Interviewer: The surface in question is a helix and a neighbouring strand of cytidine deaminase from the Terrabacteria group, and a nanobody covers it.

The target is: MTVTKAISDEQIKYMIDLAEQGKDNAYVPYSKYPVGASIMTGDGEYFNGCNVENASFGLTNCAERTAIFKAVSESKKTNIKLLAVIADSENFASPCGACRQVIMEFGQDAQIILANKSKEYRIVSSEDLLPGAFTKNELE

The starting nanobody is: QVQLVESGGGLVQVGGSLRLSCVVSGSVDNMYLMGWYRQAPGKRREMVADIFKKGSTNYAGSVKGRFTISRDNAKKTSYLQMNNVKPEDTGVYYCRLGSRGRYWGQGTQVTVSS

The two are predicted to dock like this:
């Protein structure tokens, strides 16, 4: 069991680039704040997404959820190993609480790449983002 | 026009070896990631191996230790060396280029016979 395989620099940059490609498609007429995300599944498939806003702000879907839902709906992939997020900010992108909860549903052991607009990054675990998250374990 | 052309498929006996090649032609913005996927009859297409421009690799668990992916950046070519093949390796093998364009080859059939 290889618990700690480091993510190569090349894979990190690819994930950020894929997230940025998603960001370019964002639908953000209200906030003007495009966000992109990318994921890699446990079997090596890649997906990306962007935030898609709505005039009813509660219906806005974030980039992370867009990418994850795409993977599930297109290929029944429910195991997320890597996720990257990037926005047009000097601050490192950070998933909102709703997105952190969705990330925990599909990638409890995922590594999360938080990038800024200069493509600087830091890596955290999904558990670091939402310690004590409500999970399917609490329904048992 | 970007084209990916696979070659090297065919019939191989269980335990044998086969080498697949994929040549990229045409003008492409970059070649970050080259990969091999396969599709067995009645199954979804799955990743077999991929390789980044500077040589970092990933393998599906089912082929790790038996298959080796490599690339020649000057020739715009990736290779999949398949050793110790098993019946479950039978399928159509597709080359993929993970660039902004997201390109696929036409596929090459690999059949493992007992």
């Amino acid at each position: 069991m290889t618990v700690t395989k480091a993510i190569s620099d090349e894979q990190i940059k690819y994930m950020i680039d894929l997230a940025e490609q998603g960001k370019d498609n964002a639908y953000v007429p209200y906030s003007k704040y495009p966000v992109g995300a990318s994921i890699m599944t446990g079997d090596g498939e890649y997906f990306n997404g962007c935030n898609v806003e709505n005039a009813s702000f509660g219906l806005t879907n974030c980039a992370e959820r867009t990418a994850i839902f795409k993977a599930v709906s297109e290929s029944k992939k429910t195991n997320i190993k890597l996720l990257a997020v990037i926005a047009d900010s000097e601050n490192f992108a950070s998933p909102c609480g709703a997105c952190r909860q969705v990330i925990m549903e599909f990638g409890q052991d995922a590594q999360i790449i938080l990038a800024n607009k200069s493509k600087e990054y830091r890596i955290v675990s999904s558990e670091d983002l939402l310690p004590g998250a409500f999970t399917k374990n609490e329904l048992e | 026009q970007v084209q990916l052309v696979e070659s090297g498929g065919g019939l191989v006996q269980v335990g044998g070896s086969l080498r697949l090649s994929c040549v990229v032609s045409g003008s492409v913005d970059n070649m970050y990631l080259m990969g091999w996927y396969r599709q067995a009859p009645g199954k979804r297409r799955e990743m077999v191996a991929d390789i980044f421009k500077k040589g970092s690799t990933n393998y599906a668990g089912s082929v790790k230790g038996r298959f080796t992916i490599s690339r020649d950046n000057a020739k715009k070519t990736s290779y999949l060396q398949m050793n110790n093949v098993k019946p479950e390796d039978t399928g159509v093998y597709y080359c993929r280029l993970g660039s902004r364009g997201r390109y696929w080859g036409q596929g090459t059939q690999v059949t493992v016979s007992s």

How do they meet?

Designer: Numbering each chain sequentially, the binder's Y32 and L33 in CDR1 rest on target Y14. In CDR2, F52 lies against target E10, Q11 and Y14, while K53, K54 and S56 hydrogen-bond to E10. All structures and outcomes here are computed, with no measurement behind them. Each variant is built on and compared with the incumbent, the best design so far.

Interviewer: What does R to L at position 100, in CDR3, do?

Designer: It is expected to enhance affinity, and this variant becomes the incumbent. The arginine only grazes target Q21, whereas leucine settles against L18, Y46 and N48. That largely hydrophobic patch between helix and strand probably suits a nonpolar side chain.

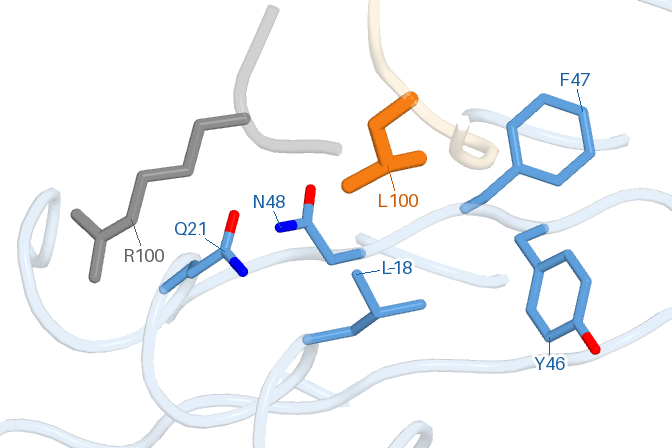
R to L at position 100 near target L18, Q21, Y46, F47 and N48, with the old binder overlaid on the new pose, the old side chain gray, the new one orange and the target blue. The close-ups each come from a single predicted structure, whose polar contacts are dashed; a bond that most other predictions lack is treated as absent in the text.

Interviewer: And R to P at position 96, also in CDR3?

Designer: The calculation disfavors it, so R96 stays. Neither residue makes a lasting target contact here. Binder G55 gains a backbone hydrogen bond to target E10, but S99 comes off target Y46, perhaps because proline reshapes the loop.

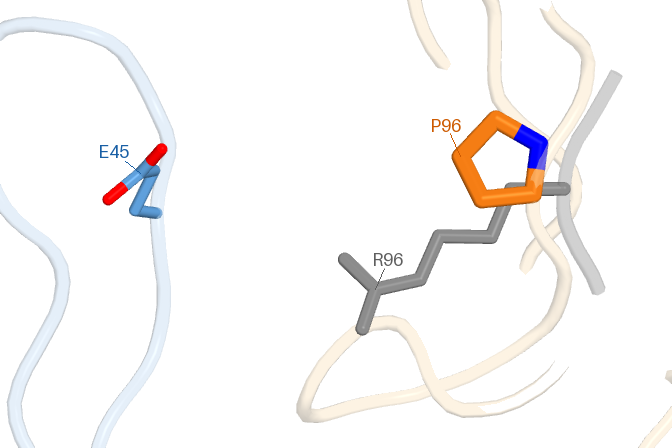
R to P at position 96, with target E45.

Interviewer: What about Y to R at position 32 together with K to F at position 53?

Designer: The modelled interface improves, and both carry forward. R32 gives up the tyrosine's packing and hydrogen bond with target E10, but stays on Y14 and forms a salt bridge with D17. F53 loses the lysine's backbone hydrogen bond and only brushes E10. Binder L100 also reaches target F47. The salt bridge is a plausible contributor, but neither mutation is tested alone.

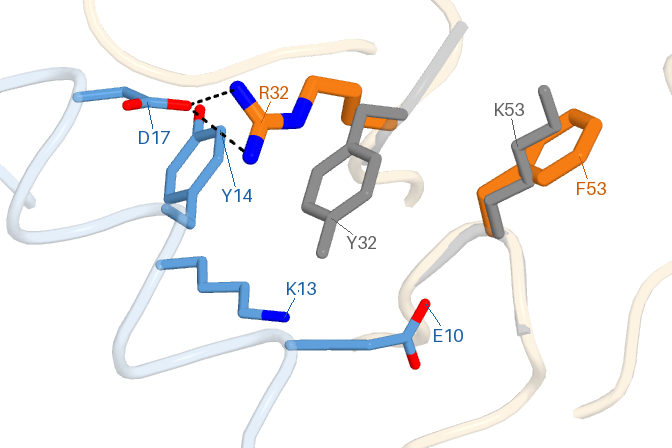
Y to R at position 32 and K to F at position 53, with target E10, K13, Y14 and D17.

Interviewer: How does G to D at position 101, in CDR3, fare?

Designer: It is predicted to be beneficial and joins the incumbent. Neither residue holds a contact with the target, so the effect looks indirect. Binder F53 gains a backbone hydrogen bond to target E10, and framework R44 no longer sits near the like-charged target K77. How aspartate brings that about is unclear.

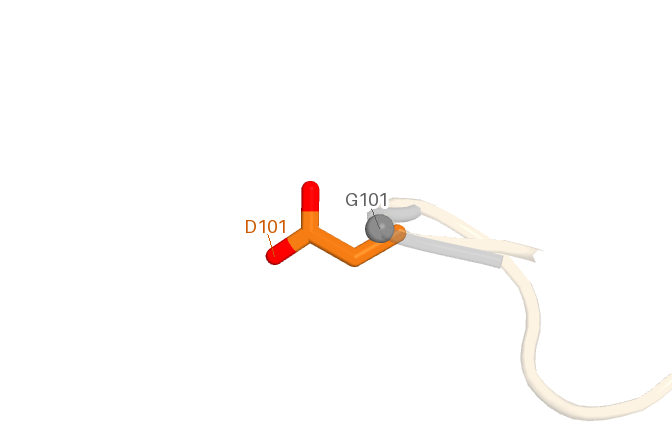
G to D at position 101, with no target residue close enough to draw.

Interviewer: What happens with S to P at position 56, in CDR2?

Designer: The modelled interface deteriorates sharply, and serine stays. S56 hydrogen-bonds to target S8 and E10, using its backbone as well for E10. Proline touches both, but has no hydroxyl or backbone NH to offer. Binder F53 and K54 also lose their bonds to E10, and N58 its bond to target Q11.

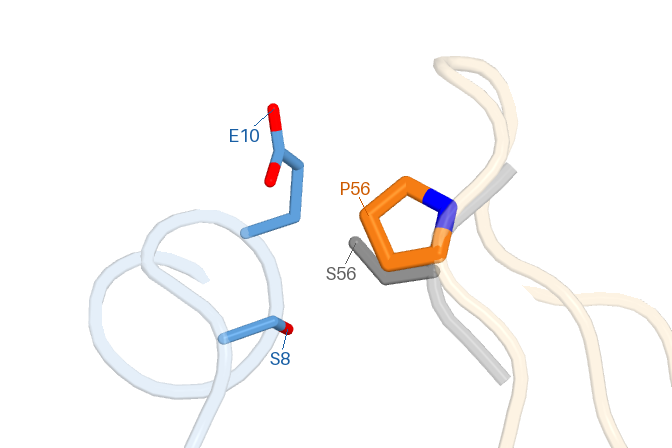
S to P at position 56, with target S8 and E10.

Interviewer: And returning L to R at position 100?

Designer: That is expected to reduce affinity greatly, so leucine remains. Arginine touches target L18 and hydrogen-bonds to N48, but abandons Y46 and F47 and approaches the positive K70. Lost packing and charge repulsion may both matter.

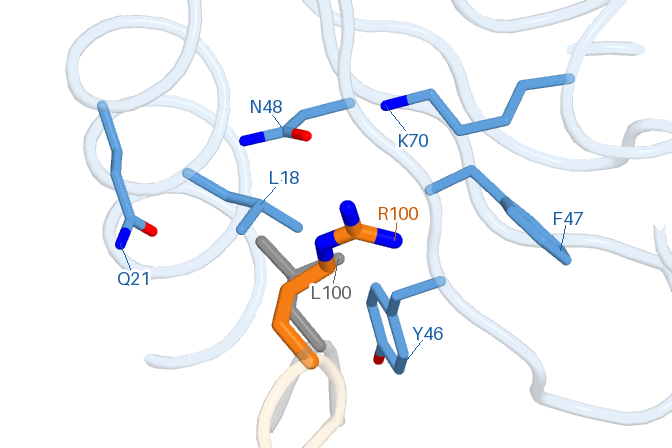
L to R at position 100, with target L18, Q21, Y46, F47, N48 and K70.

Interviewer: What does F to Q at position 52, in CDR2, give?

Designer: It is strongly disfavored by the calculation and is dropped. The phenyl ring lies across target E10, Q11 and Y14, while the glutamine variant cannot be placed reliably. I infer that the ring's shape and nonpolar surface help seat the loop.

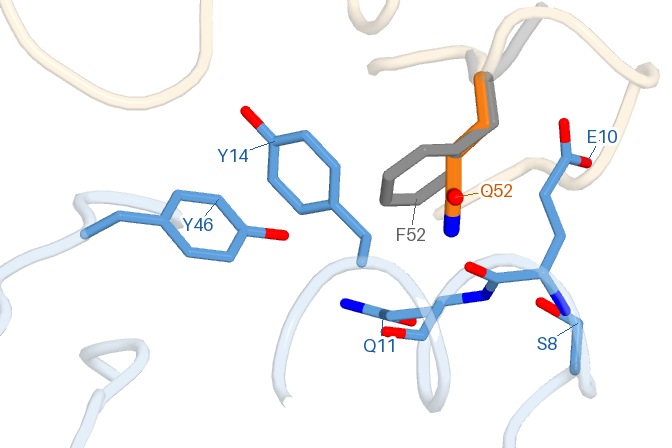
F to Q at position 52, overlaid on the incumbent's pose, with target S8, E10, Q11, Y14 and Y46.

Interviewer: How about G to R at position 98, in CDR3?

Designer: The prediction is deleterious, so glycine stays. It hardly meets target Y14, whereas arginine hydrogen-bonds to Y14 and lies against both it and Y46. But binder L33 comes off Y14, S56 stops packing against target E10, and N58 loses target Q11. The added bulk seems to displace existing contacts.

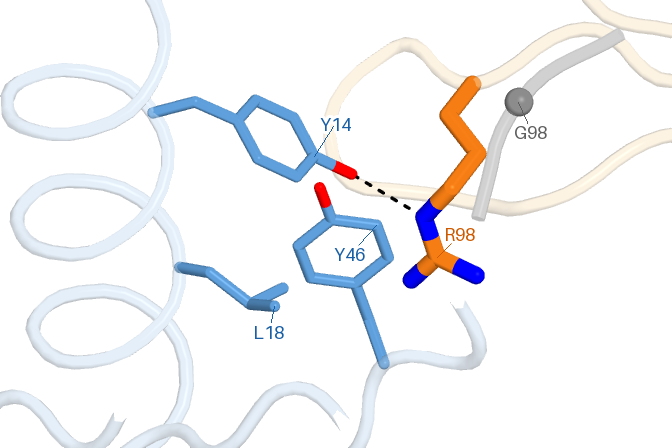
G to R at position 98, with target Y14, L18 and Y46.

Interviewer: And G to D at position 55, in CDR2?

Designer: Affinity is expected to fall steeply, and the incumbent stands. G55 just skims target E10, and with aspartate the placement becomes uncertain. An acid might repel E10, or the turn may need glycine's flexibility.

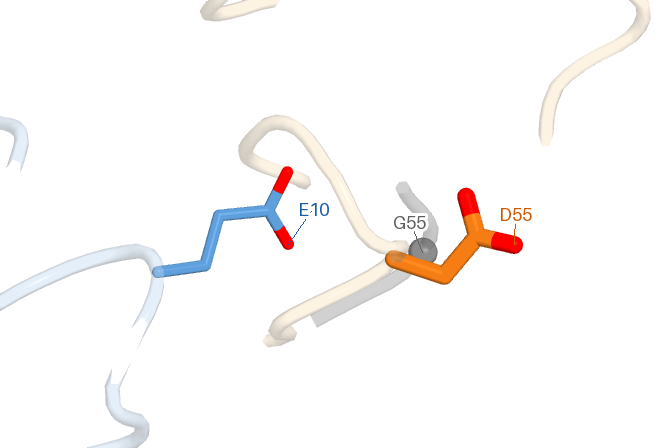
G to D at position 55, overlaid on the incumbent's pose, with target E10.

Interviewer: What comes of N to G at position 58, in CDR2?

Designer: The modelled interface deteriorates markedly, so asparagine is retained. Its amide hydrogen-bonds to target Q11, and glycine offers no replacement. Extra backbone freedom could add to the cost.

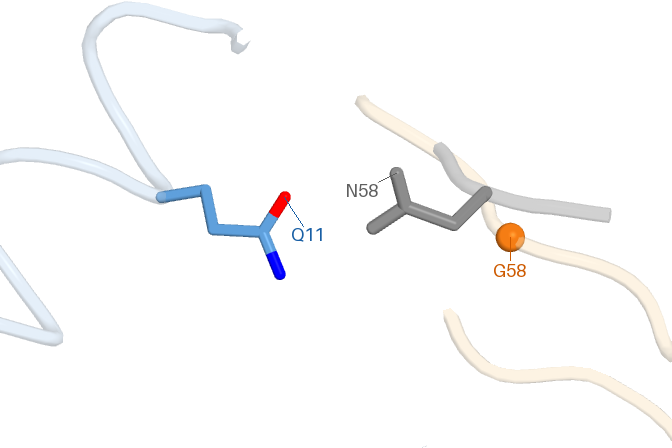
N to G at position 58, with target Q11.

Interviewer: What about R to H at position 102, in CDR3?

Designer: It is predicted to be about neutral, and the incumbent keeps arginine. Histidine loses the salt bridge to target E45, and binder F53 loses its bond to target E10. The bridge looks dispensable, possibly because binder R96 also pairs with E45 in this incumbent.

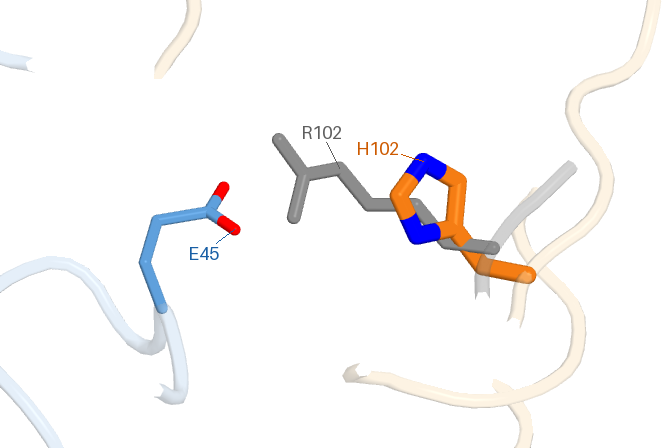
R to H at position 102, with target E45.

Interviewer: And F to Y at position 52 with G to F at position 98?

Designer: The calculation heavily disfavors the pair, and neither is kept. No dependable pose emerges to replace F52's packing on the target helix or G98's light touch on Y14. The added hydroxyl or the new ring could crowd the interface, but their effects cannot be separated.

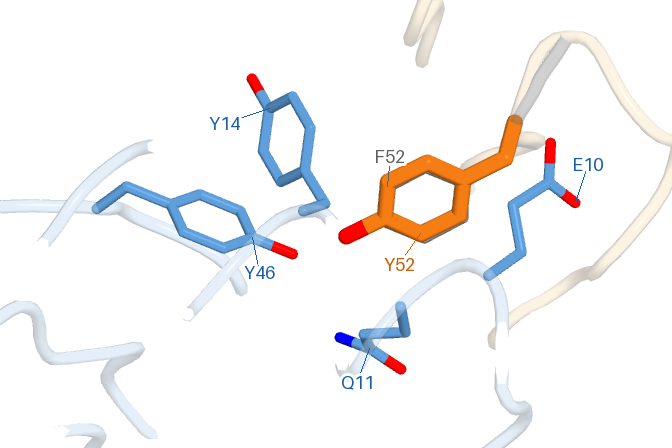
F to Y at position 52, overlaid on the incumbent's pose, with target E10, Q11, Y14 and Y46.

Interviewer: How does R to L at position 96 turn out?

Designer: It is expected to reduce affinity and is set aside. In this incumbent, R96 forms a salt bridge with target E45 and hydrogen-bonds to the backbone of G44. Leucine does neither, and new contacts elsewhere do not compensate. Since proline was disfavored before those arginine contacts appeared, R96 may also support the loop's shape.

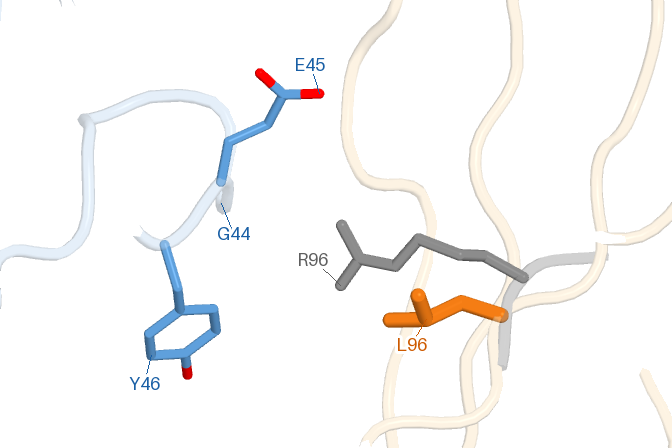
R to L at position 96, with target G44, E45 and Y46.

Interviewer: What does L to D at position 100 do?

Designer: It is predicted to be highly deleterious, leaving the incumbent unchanged. Aspartate keeps none of leucine's packing on target L18, Y46, F47 and N48, and binder R102 loses its bridge to target E45. Burying a charge on this patch is probably costly.

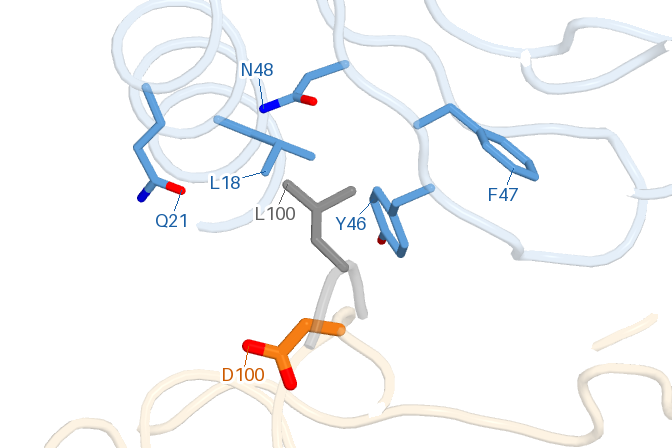
L to D at position 100, with target L18, Q21, Y46, F47 and N48.

Interviewer: And L to N at position 100?

Designer: The modelled interface again deteriorates severely, so leucine stays. Asparagine is uncharged and near leucine in size, yet it too leaves the patch, and the R102 bridge goes. Together with arginine and aspartate, this suggests that the site needs hydrophobic surface.

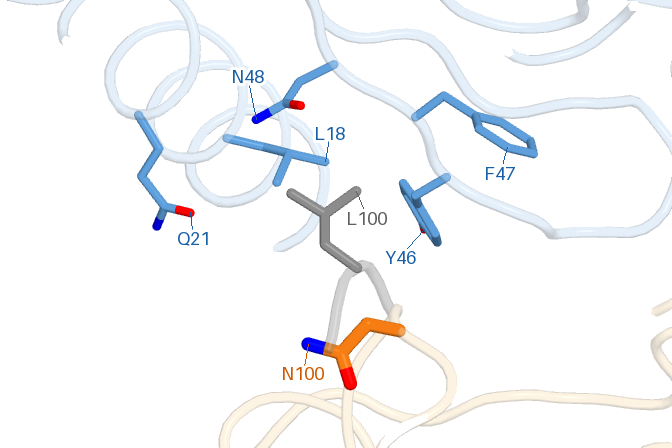
L to N at position 100, with target L18, Q21, Y46, F47 and N48.

Interviewer: What about S to E at position 56?

Designer: This is disfavored by the calculation, and serine is kept. Glutamate rests against target S8 but loses the hydrogen bonds to S8 and E10, while binder N58 lets go of target Q11. Like proline, it fails to reproduce serine's bonding, and it may also repel E10.

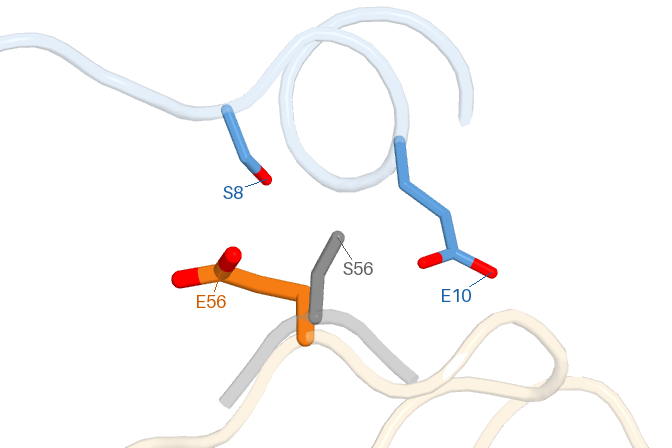
S to E at position 56, with target S8 and E10.

Interviewer: Which design is best overall?

Designer: The one carrying R32, F53, L100 and D101. The calculation favors it by a wide margin over the start, and its predicted interface is confident.

Its sequence is: QVQLVESGGGLVQVGGSLRLSCVVSGSVDNMRLMGWYRQAPGKRREMVADIFFKGSTNYAGSVKGRFTISRDNAKKTSYLQMNNVKPEDTGVYYCRLGSLDRYWGQGTQVTVSS

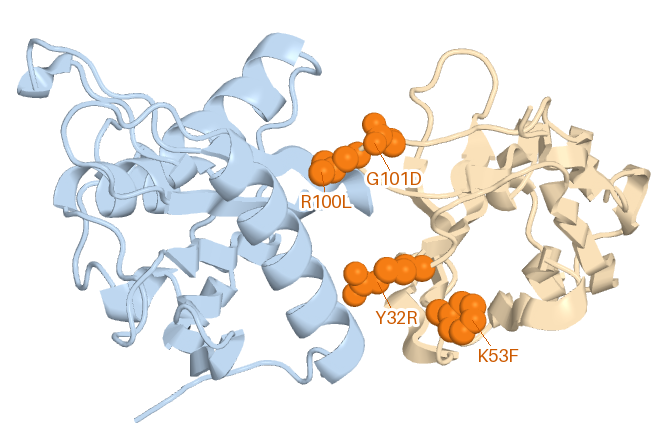
The whole final complex, with the target pale blue, the binder pale orange and the side chains that differ from the start as orange spheres.

Interviewer: What does this target want from a binder?

Designer: The predictions favor a hydrophobic side chain, here leucine, at binder position 100, against target L18, Y46, F47 and N48. On the helix, they favor phenylalanine at 52, a small hydrogen-bonding serine at 56 beside target S8 and E10, and asparagine at 58 for Q11. Arginine suits 96, opposite target E45, while the one at 102 matters less. R32, which reaches target D17, is favored together with F53, and D101 appears to help indirectly.

The predictions argue against polar or charged residues at 100, acids at 55 or 56, proline at 56 or 96, and bulk at 98, where new contacts can come at the expense of existing ones.